Reshaping a nanobody against a Pseudoalteromonas UPF0149 protein

The starting design was a 117-residue nanobody set against a UPF0149 family protein from Pseudoalteromonas, possibly a single domain of it. All structures and binding effects described here were computed, not measured.

Target sequence: MSPTKIRNNVIKLSELSTKQPNYYFIQGYLMGLGALPQMLPPSEWQPDLFGDINLQKESELKYLESLMALYNQSMDKVIQNELKMPAKCSLSKQDYRDSLKPNMPLPSYCKGVLQALKNINKRMLDAGQSRLLIT

Starting nanobody: QVQLQESGGGLVQPGGSLRLSCAASGFTDNILAMRWYRQAPGEEREFVAFILATNGRTNYADSVKGRFTISRDNGKNTLYLQMNSLKPEDTAVYFCVALSWGQGDSWGQGTQVTVSS

Predicted structure:
């Protein structure tokens, strides 16, 4: 269960998906899921993050196990108030404009967080329309 | 915790059919994938088929492709394995396995399938 093994397997999982999010987007998304106490089940966030996942071999189920490990790590950081961005998402004083280009670590991480919050907000609004908007 | 109970095994002649069932109980909303494995006497366990819980995609071992069909019911509480055109080589104990969020793999007790003339 090394951090490198988890990272590599999650990247391979993404390569087998229709949305193919980069790793920093995935990290941001999972941290964003932890921003609220209400937890979405995997059926509600996996399609939002990856789209359709095309696993074709039994050996590839370990990529899902690695996603579960990464999710648990992200939730542990939220619980312990370790809400630091990954080191590679830091701005360089000399190259901060390059660090903000699309697909770079920081913008990807931020987009991931925002997409997770959008999914949570959509879920809360749908529940409100069916129950709480009447009041 | 997910708990699994297989049924539907038995004795069948070559070319016949059986349908295995696996009833899942507990926190079934946390299931990510469900599988069938089989183990013949003196052999290691062999992958048969899987189904992903999120999108229903399936995959099969080459030895059963075209003959076996894995499926789940609409309630997502029962996994099935439809086994057609059975061969003596399909004789084994068949296990239902669920990959669950937070728990990993949960195994059923197995059900015996015997294909013999």
């Amino acid at each position: 269960m090394s951090p490198t093994k988890i990272r590599n397997n999650v990247i391979k999982l993404s390569e087998l998906s229709t949305k193919q999010p980069n790793y920093y987007f995935i990290q941001g998304y999972l941290m964003g899921l932890g921003a609220l106490p209400q937890m979405l089940p995997p059926s509600e966030w996996q399609p939002d993050l990856f789209g359709d996942i095309n696993l074709q071999k039994e050996s590839e189920l370990k990529y899902l196990e690695s996603l579960m490990a990464l999710y648990n790590q992200s939730m542990d950081k939220v619980i312990q108030n370790e809400l630091k961005m990954p080191a590679k998402c830091s701005l360089s004083k000399q190259d901060y404009r390059d660090s903000l280009k699309p697909n770079m670590p920081l913008p990807s991480y931020c987009k991931g967080v925002l997409q997770a919050l959008k999914n949570i907000n959509k879920r809360m609004l749908d529940a409100g329309q069916s129950r709480l908007l009447i009041t | 915790q997910v708990q699994l109970q297989e049924s539907g095994g038995g004795l069948v002649q070559p070319g016949g059919s059986l349908r295995l069932s696996c009833a899942a109980s507990g926190f079934t909303d946390n299931i990510l994938a469900m599988r069938w494995y089989r183990q013949a006497p003196g052999e290691e366990r062999e992958f048969v088929a899987f189904i992903l819980a999120t999108n229903g995609r399936t995959n099969y071992a080459d030895s059963v492709k075209g003959r076996f069909t894995i499926s789940r019911d609409n309630g997502k509480n029962t996994l099935y394995l439809q086994m057609n055109s059975l061969k003596p080589e399909d004789t084994a104990v068949y296990f239902c396995v669920a990959l669950s969020w937070g728990q990993g793999d949960s195994w059923g007790q197995g059900t015996q399938v015997t294909v013999s003339s």

Residues are numbered sequentially along each chain, not by an antibody scheme. The nanobody lay across a largely helical surface and a target loop running from Asp52 to Lys57. Its CDR2 followed that loop: Phe50 and Leu52 rested on target Leu55, Asn55 and Asn59 made hydrogen bonds, and Arg57 formed a salt bridge with target Asp52.

On the helices, binder Leu32 and Trp101 shared a hydrophobic patch around target Pro42 and Met68, while binder Leu99 met target Leu64 and Glu65. Framework residues Tyr37 and Phe47 lay against target Glu58. Each variant was made from, and compared with, the best design so far, called the parent sequence.

1. L52V with R57K was computed to be unfavorable. In CDR2, the smaller valine still reached target Leu55, but lysine traded the arginine's salt bridge to target Asp52 for a hydrogen bond to Asn54. Binder Tyr37 also lost its packing against target Glu58. Giving up the charge pair may have mattered, though neither substitution was tested alone.

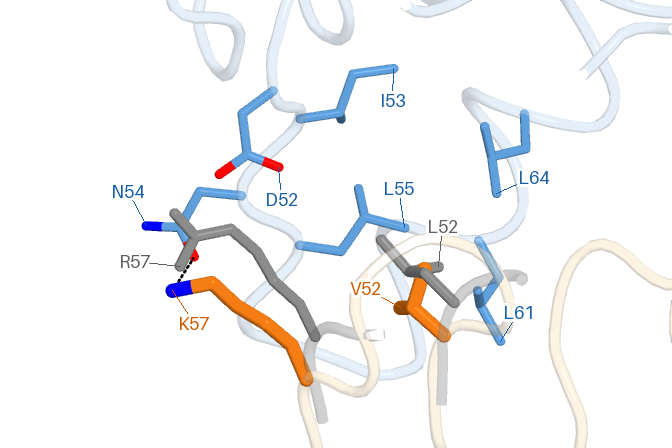
L52V and R57K beside target Asp52, Asn54 and Leu55, with old side chains in gray, new ones in orange and target residues in blue. The close-ups each come from a single predicted structure, whose polar contacts are dashed; the discussion ignores those that don't recur across predictions.

2. The variant carrying A33S and L52V was expected to be a much weaker binder. In the parent sequence, Ala33 of CDR1 grazed target Leu61, and Leu52 leaned on target Leu55. The variant could not be placed reliably, so it is only an inference that a new hydroxyl and a shorter side chain suited these leucines poorly.

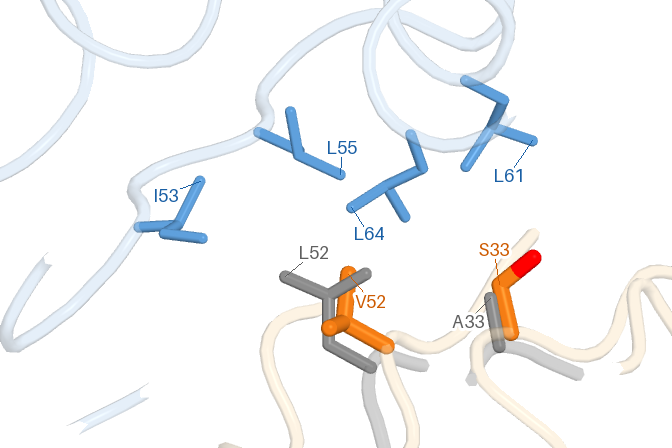
A33S and L52V near target Leu55, Leu61 and Leu64.

3. Pairing R57V with L99Y was computed to be strongly unfavorable. Valine could not supply the charge that binder Arg57 had offered target Asp52, and tyrosine may have been too bulky where CDR3 met target Leu64 and Glu65. No dependable model of the complex emerged to separate these possibilities.

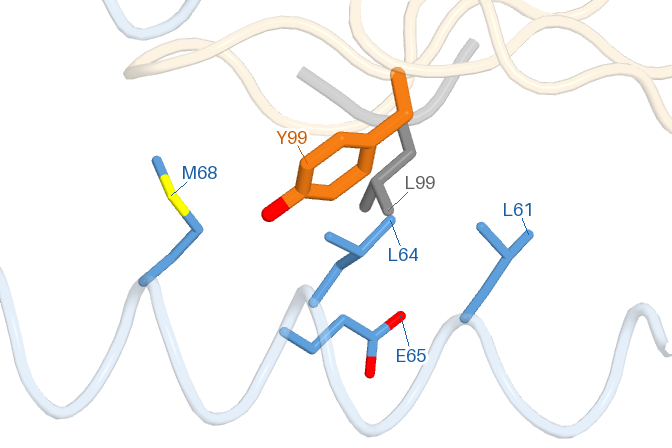
L99Y with target Leu61, Leu64, Glu65 and Met68.

4. L32M and A33P, neighbors in CDR1, were expected to give a weaker binder. Leu32 had sat against target Pro42 and Met68, with Ala33 at the edge of target Leu61. Methionine is more flexible than leucine, and proline restricts the backbone, so either could have unsettled the loop. The variant's position on the target was uncertain.

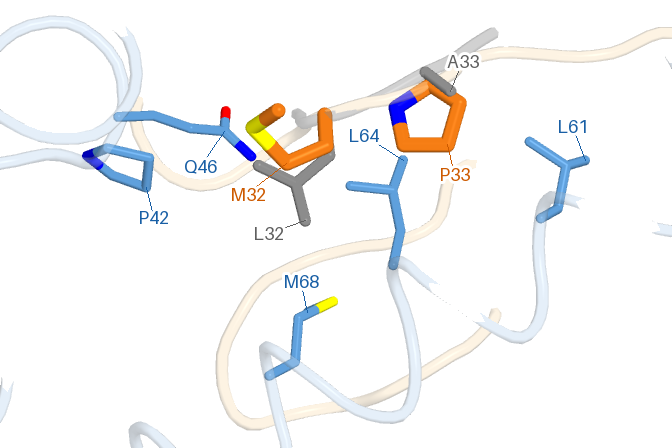
L32M and A33P alongside target Pro42, Leu61 and Met68.

5. With L32R and L52Y, the nanobody was expected to be a far weaker binder. Both leucines had covered nonpolar target residues, Pro42 and Met68 for the first and Leu55 for the second. A charge at one site or a large ring at the other plausibly disrupted that fit, but the new contacts could not be established.

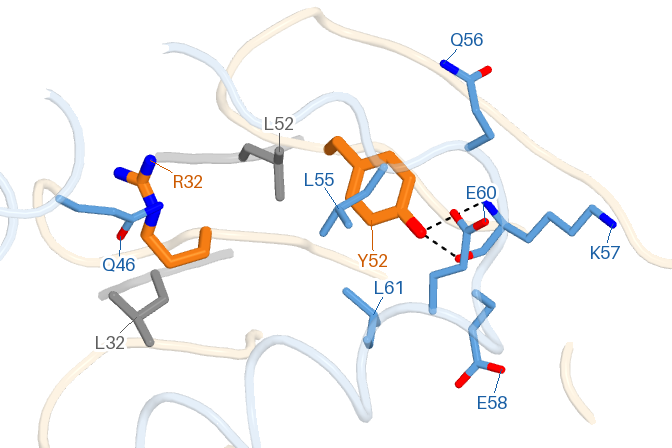
L32R and L52Y with target residues including Gln46, Leu55 and Leu61.

6. On its own, L32F was computed to be unfavorable. Phenylalanine kept the leucine's contacts with target Pro42 and Met68 and even added Gln46, so the contacts did not explain the result. The starting design remained the parent sequence.

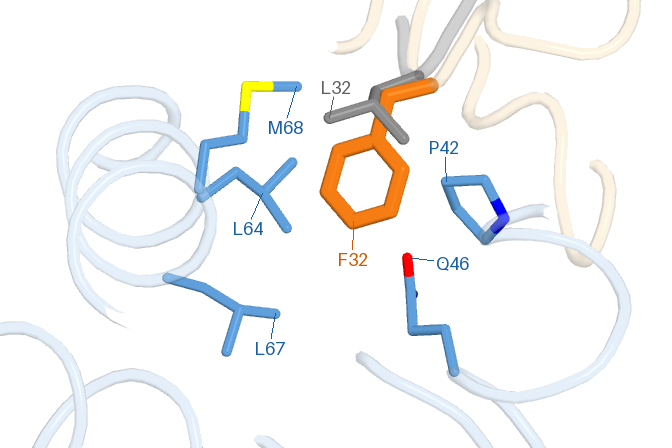
L32F next to target Pro42, Gln46 and Met68.

7. The variant with T54I and L99M was expected to be a stronger binder. In CDR2, Thr54 had only brushed target Ser43 and Gln46, whereas isoleucine settled against both and reached Pro47. In CDR3, methionine retained target Leu64 and Glu65 and added Leu61. Broader nonpolar contact at either site could account for the gain, and both substitutions entered the parent sequence.

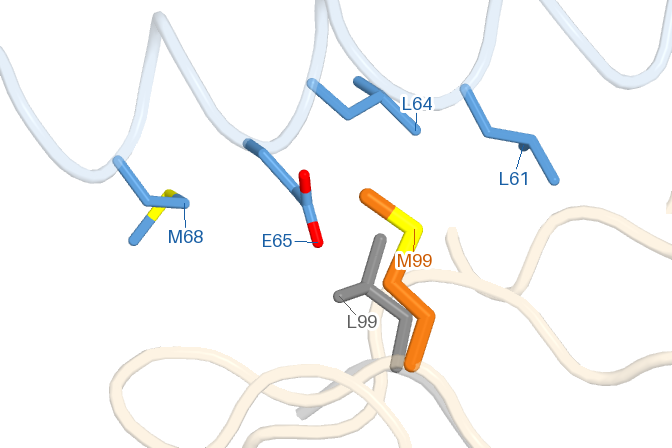
L99M among target Leu61, Leu64, Glu65 and Met68.

8. L52M together with N59R was computed to be favorable. Binder Met52 stretched from target Leu55 to Leu64. Arg59 preserved the asparagine's packing and backbone hydrogen bond at target Gln56, while adding hydrogen bonds to Asn54 and the Leu55 backbone. Binder Tyr37 lost its packing on target Glu58. Longer reach may have helped at either CDR2 position, and both substitutions were carried forward.

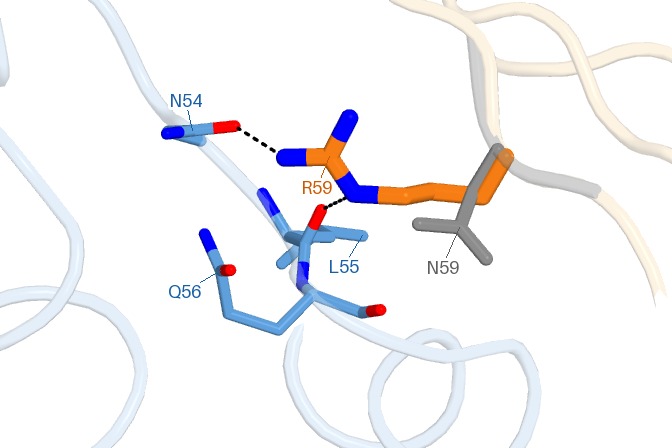
N59R beside target Asn54, Leu55 and Gln56.

9. Combining R35H and S100D was expected to make a much weaker binder. Arg35 of CDR1 had rested on target Leu61, and Ser100 of CDR3 had skimmed target Met68. The variant had no trustworthy placement. Removing a positive charge and adding a negative one may have been a poor match for a surface bearing Glu58 and Glu65.

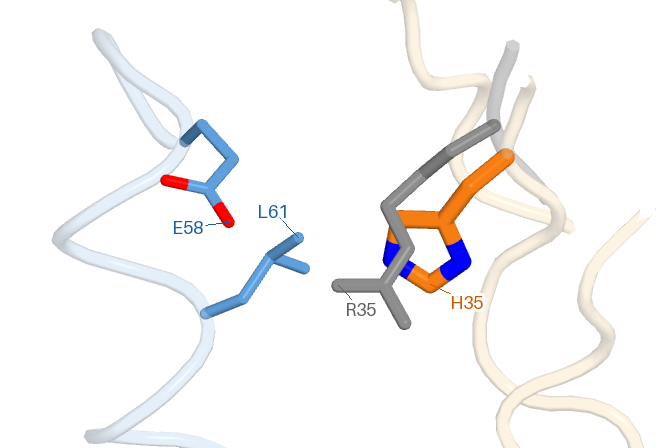
R35H near target Glu58 and Leu61.

10. The single CDR3 substitution W101Q was computed to be favorable. Like tryptophan, glutamine lay against target Pro42, Trp45, Met68 and Tyr71. It gave up Leu67, but reached Met39 and formed hydrogen bonds to Trp45 and the backbone of Leu40. Its slim amide apparently satisfied polar groups within this otherwise hydrophobic part of the target. Binder Leu32 also picked up target Leu64, and binder Ile54 gained target Pro42. Gln101 joined the parent sequence.

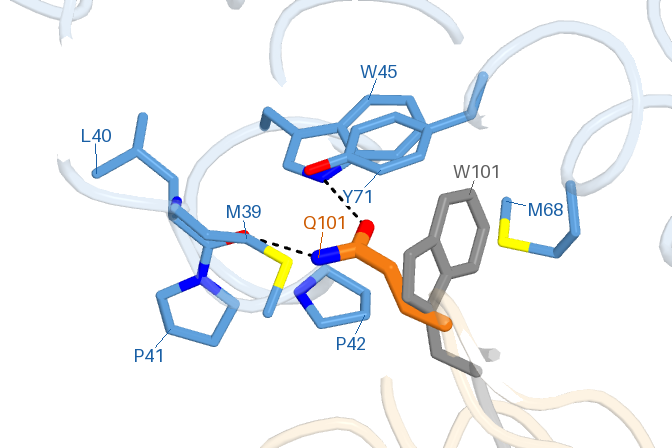
W101Q with target Met39, Leu40, Pro42, Trp45, Met68 and Tyr71.

11. The G102N variant was expected to be a weaker binder. Asparagine turned a glancing contact with target Asn72 into a hydrogen bond, and other gains included a salt bridge from binder Arg35 to target Glu58. However, neighboring Gln101 lost target Met39 and its bond to the Leu40 backbone, while binder Arg59 lost its bond to target Gln56. Glycine's backbone freedom may have been what let Gln101 seat well.

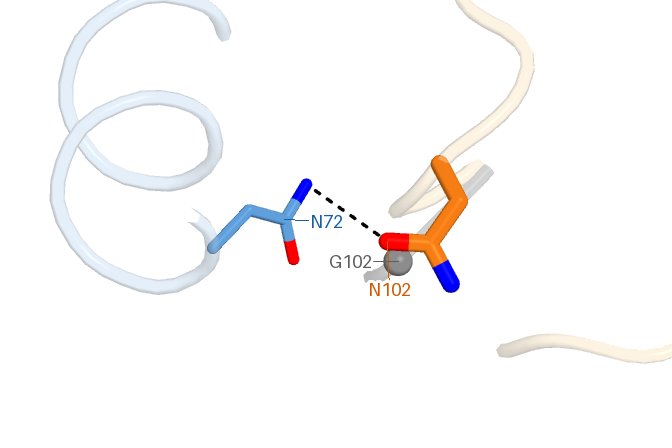
G102N beside target Asn72.

12. R59K was computed to be roughly neutral. Lysine still lay against target Gln56 but made none of the arginine's hydrogen bonds to that loop. Those bonds seemed to add little overall, perhaps because water could replace them. The parent sequence kept arginine.

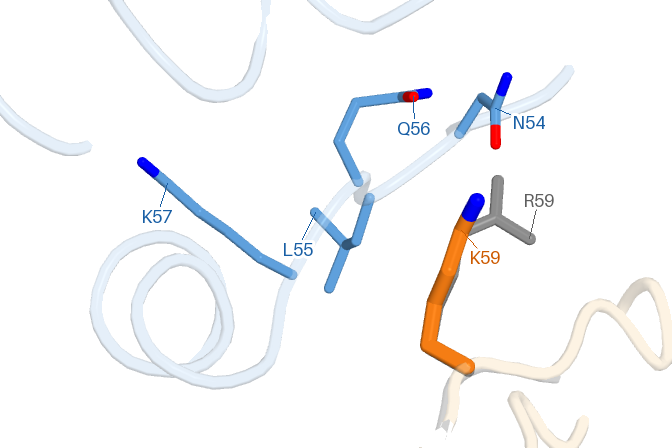
R59K along the target loop from Asn54 to Lys57.

13. The reversion R59N was expected to bind about as well as the parent sequence, which stayed unchanged. Of the arginine's contacts, asparagine retained only the hydrogen bond to the backbone of target Gln56. This tolerance suggested that Met52 had supplied more of the gain in variant 8 than Arg59 had.

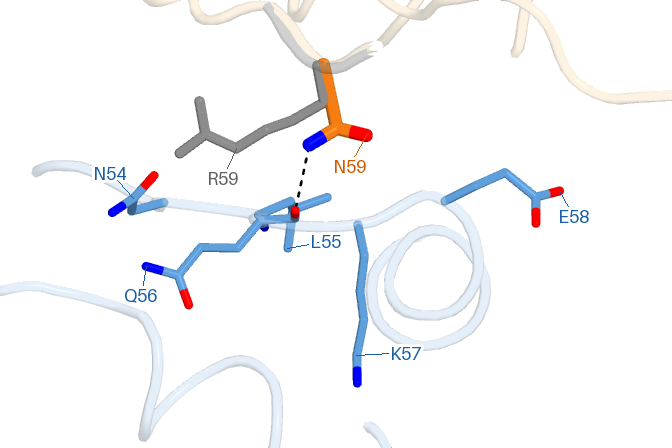
R59N with target Asn54, Leu55, Gln56, Lys57 and Glu58.

14. D105G was computed to be highly unfavorable. Asp105 of CDR3 sat close to target Glu65, so removing it might have eased repulsion, yet the variant could not be positioned with confidence. The contacts did not account for this. Perhaps aspartate supported the shape of CDR3, or glycine left the loop too mobile.

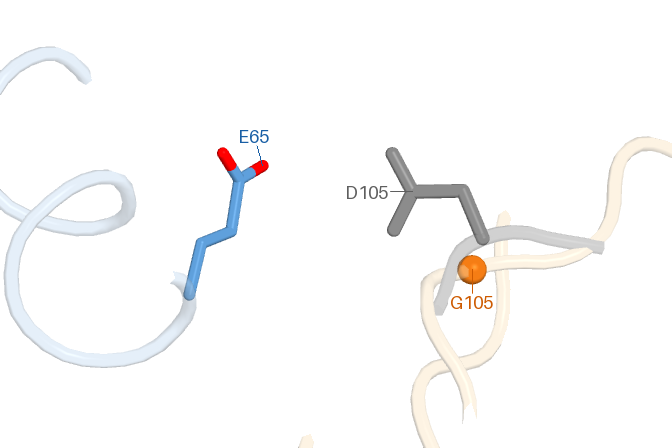
D105G near target Glu65, with the variant laid onto the parent sequence's pose.

15. Restoring two starting residues through M99L and Q101W was expected to yield a weaker binder. Leucine touched target Met68 in place of Leu61, and tryptophan lacked the glutamine's hydrogen bonds to target Leu40 and Trp45. Binder Ile54 also slipped off target Pro47. The result agreed with variant 10 but did not reveal what Met99 contributed by itself.

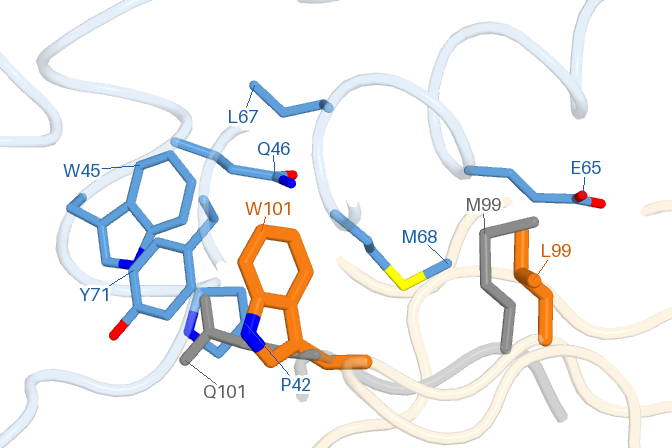
M99L and Q101W among target Pro42, Trp45, Glu65, Met68 and Tyr71.

16. I54S plus Q101W was computed to be very unfavorable. Serine made no lasting contact where isoleucine had covered target Pro42, Ser43, Gln46 and Pro47. Tryptophan again forfeited the glutamine's hydrogen bonds, and binder Leu32 lost target Leu64. The drop was larger than the gain from W101Q alone, which suggested that Ile54 mattered too.

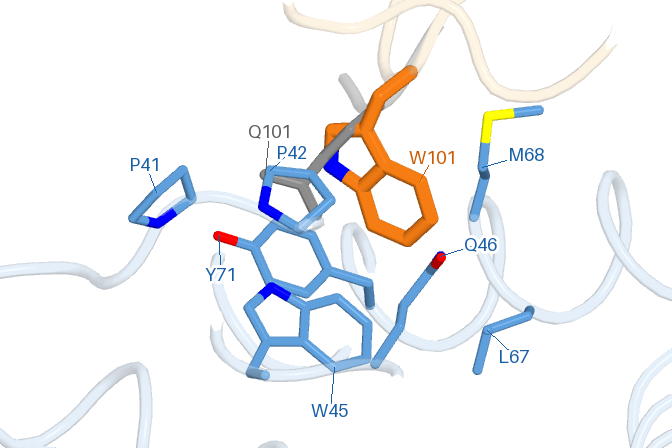
Q101W beside target Pro42, Trp45, Leu67, Met68 and Tyr71.

The best design overall was variant 10, carrying L52M, T54I, N59R, L99M and W101Q. It was expected to be a much stronger binder than the starting nanobody, and its interface was predicted with confidence.

Final nanobody: QVQLQESGGGLVQPGGSLRLSCAASGFTDNILAMRWYRQAPGEEREFVAFIMAINGRTRYADSVKGRFTISRDNGKNTLYLQMNSLKPEDTAVYFCVAMSQGQGDSWGQGTQVTVSS

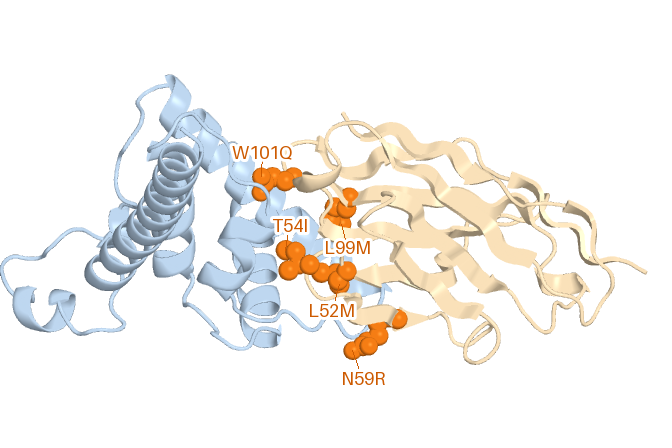
The final complex, with the target in pale blue, the binder in pale orange and side chains that differ from the start as orange spheres.

For this target, the predictions favored broad hydrophobic coverage with a few well-placed polar groups. The clearest preference was glutamine over tryptophan at binder position 101, where it hydrogen-bonded to target Trp45 and the Leu40 backbone. Nonpolar side chains supplied the coverage: Leu32 on target Pro42 and Met68, Ile54 on the helix beginning at Pro42, and Met52 and Met99 across target Leu55, Leu61 and Leu64. Evidence for binder positions 52, 54 and 99 came from paired substitutions, so their individual shares were less certain.

The favored design also kept Arg57 paired with target Asp52, Arg35 on target Leu61, and the untested aromatics Tyr37, Phe47 and Phe50 around target Glu58. Binder position 59 accepted arginine, lysine or asparagine about equally.

The predictions argued against phenylalanine at 32, asparagine in place of Gly102 and glycine in place of Asp105. More tentatively, they disfavored a charge at 32, serine or proline at 33, histidine at 35, valine or tyrosine at 52, serine at 54, replacing Arg57, tyrosine at 99 and aspartate at 100. An added contact did not by itself guarantee better predicted binding, especially when it came at the cost of a neighbor's fit.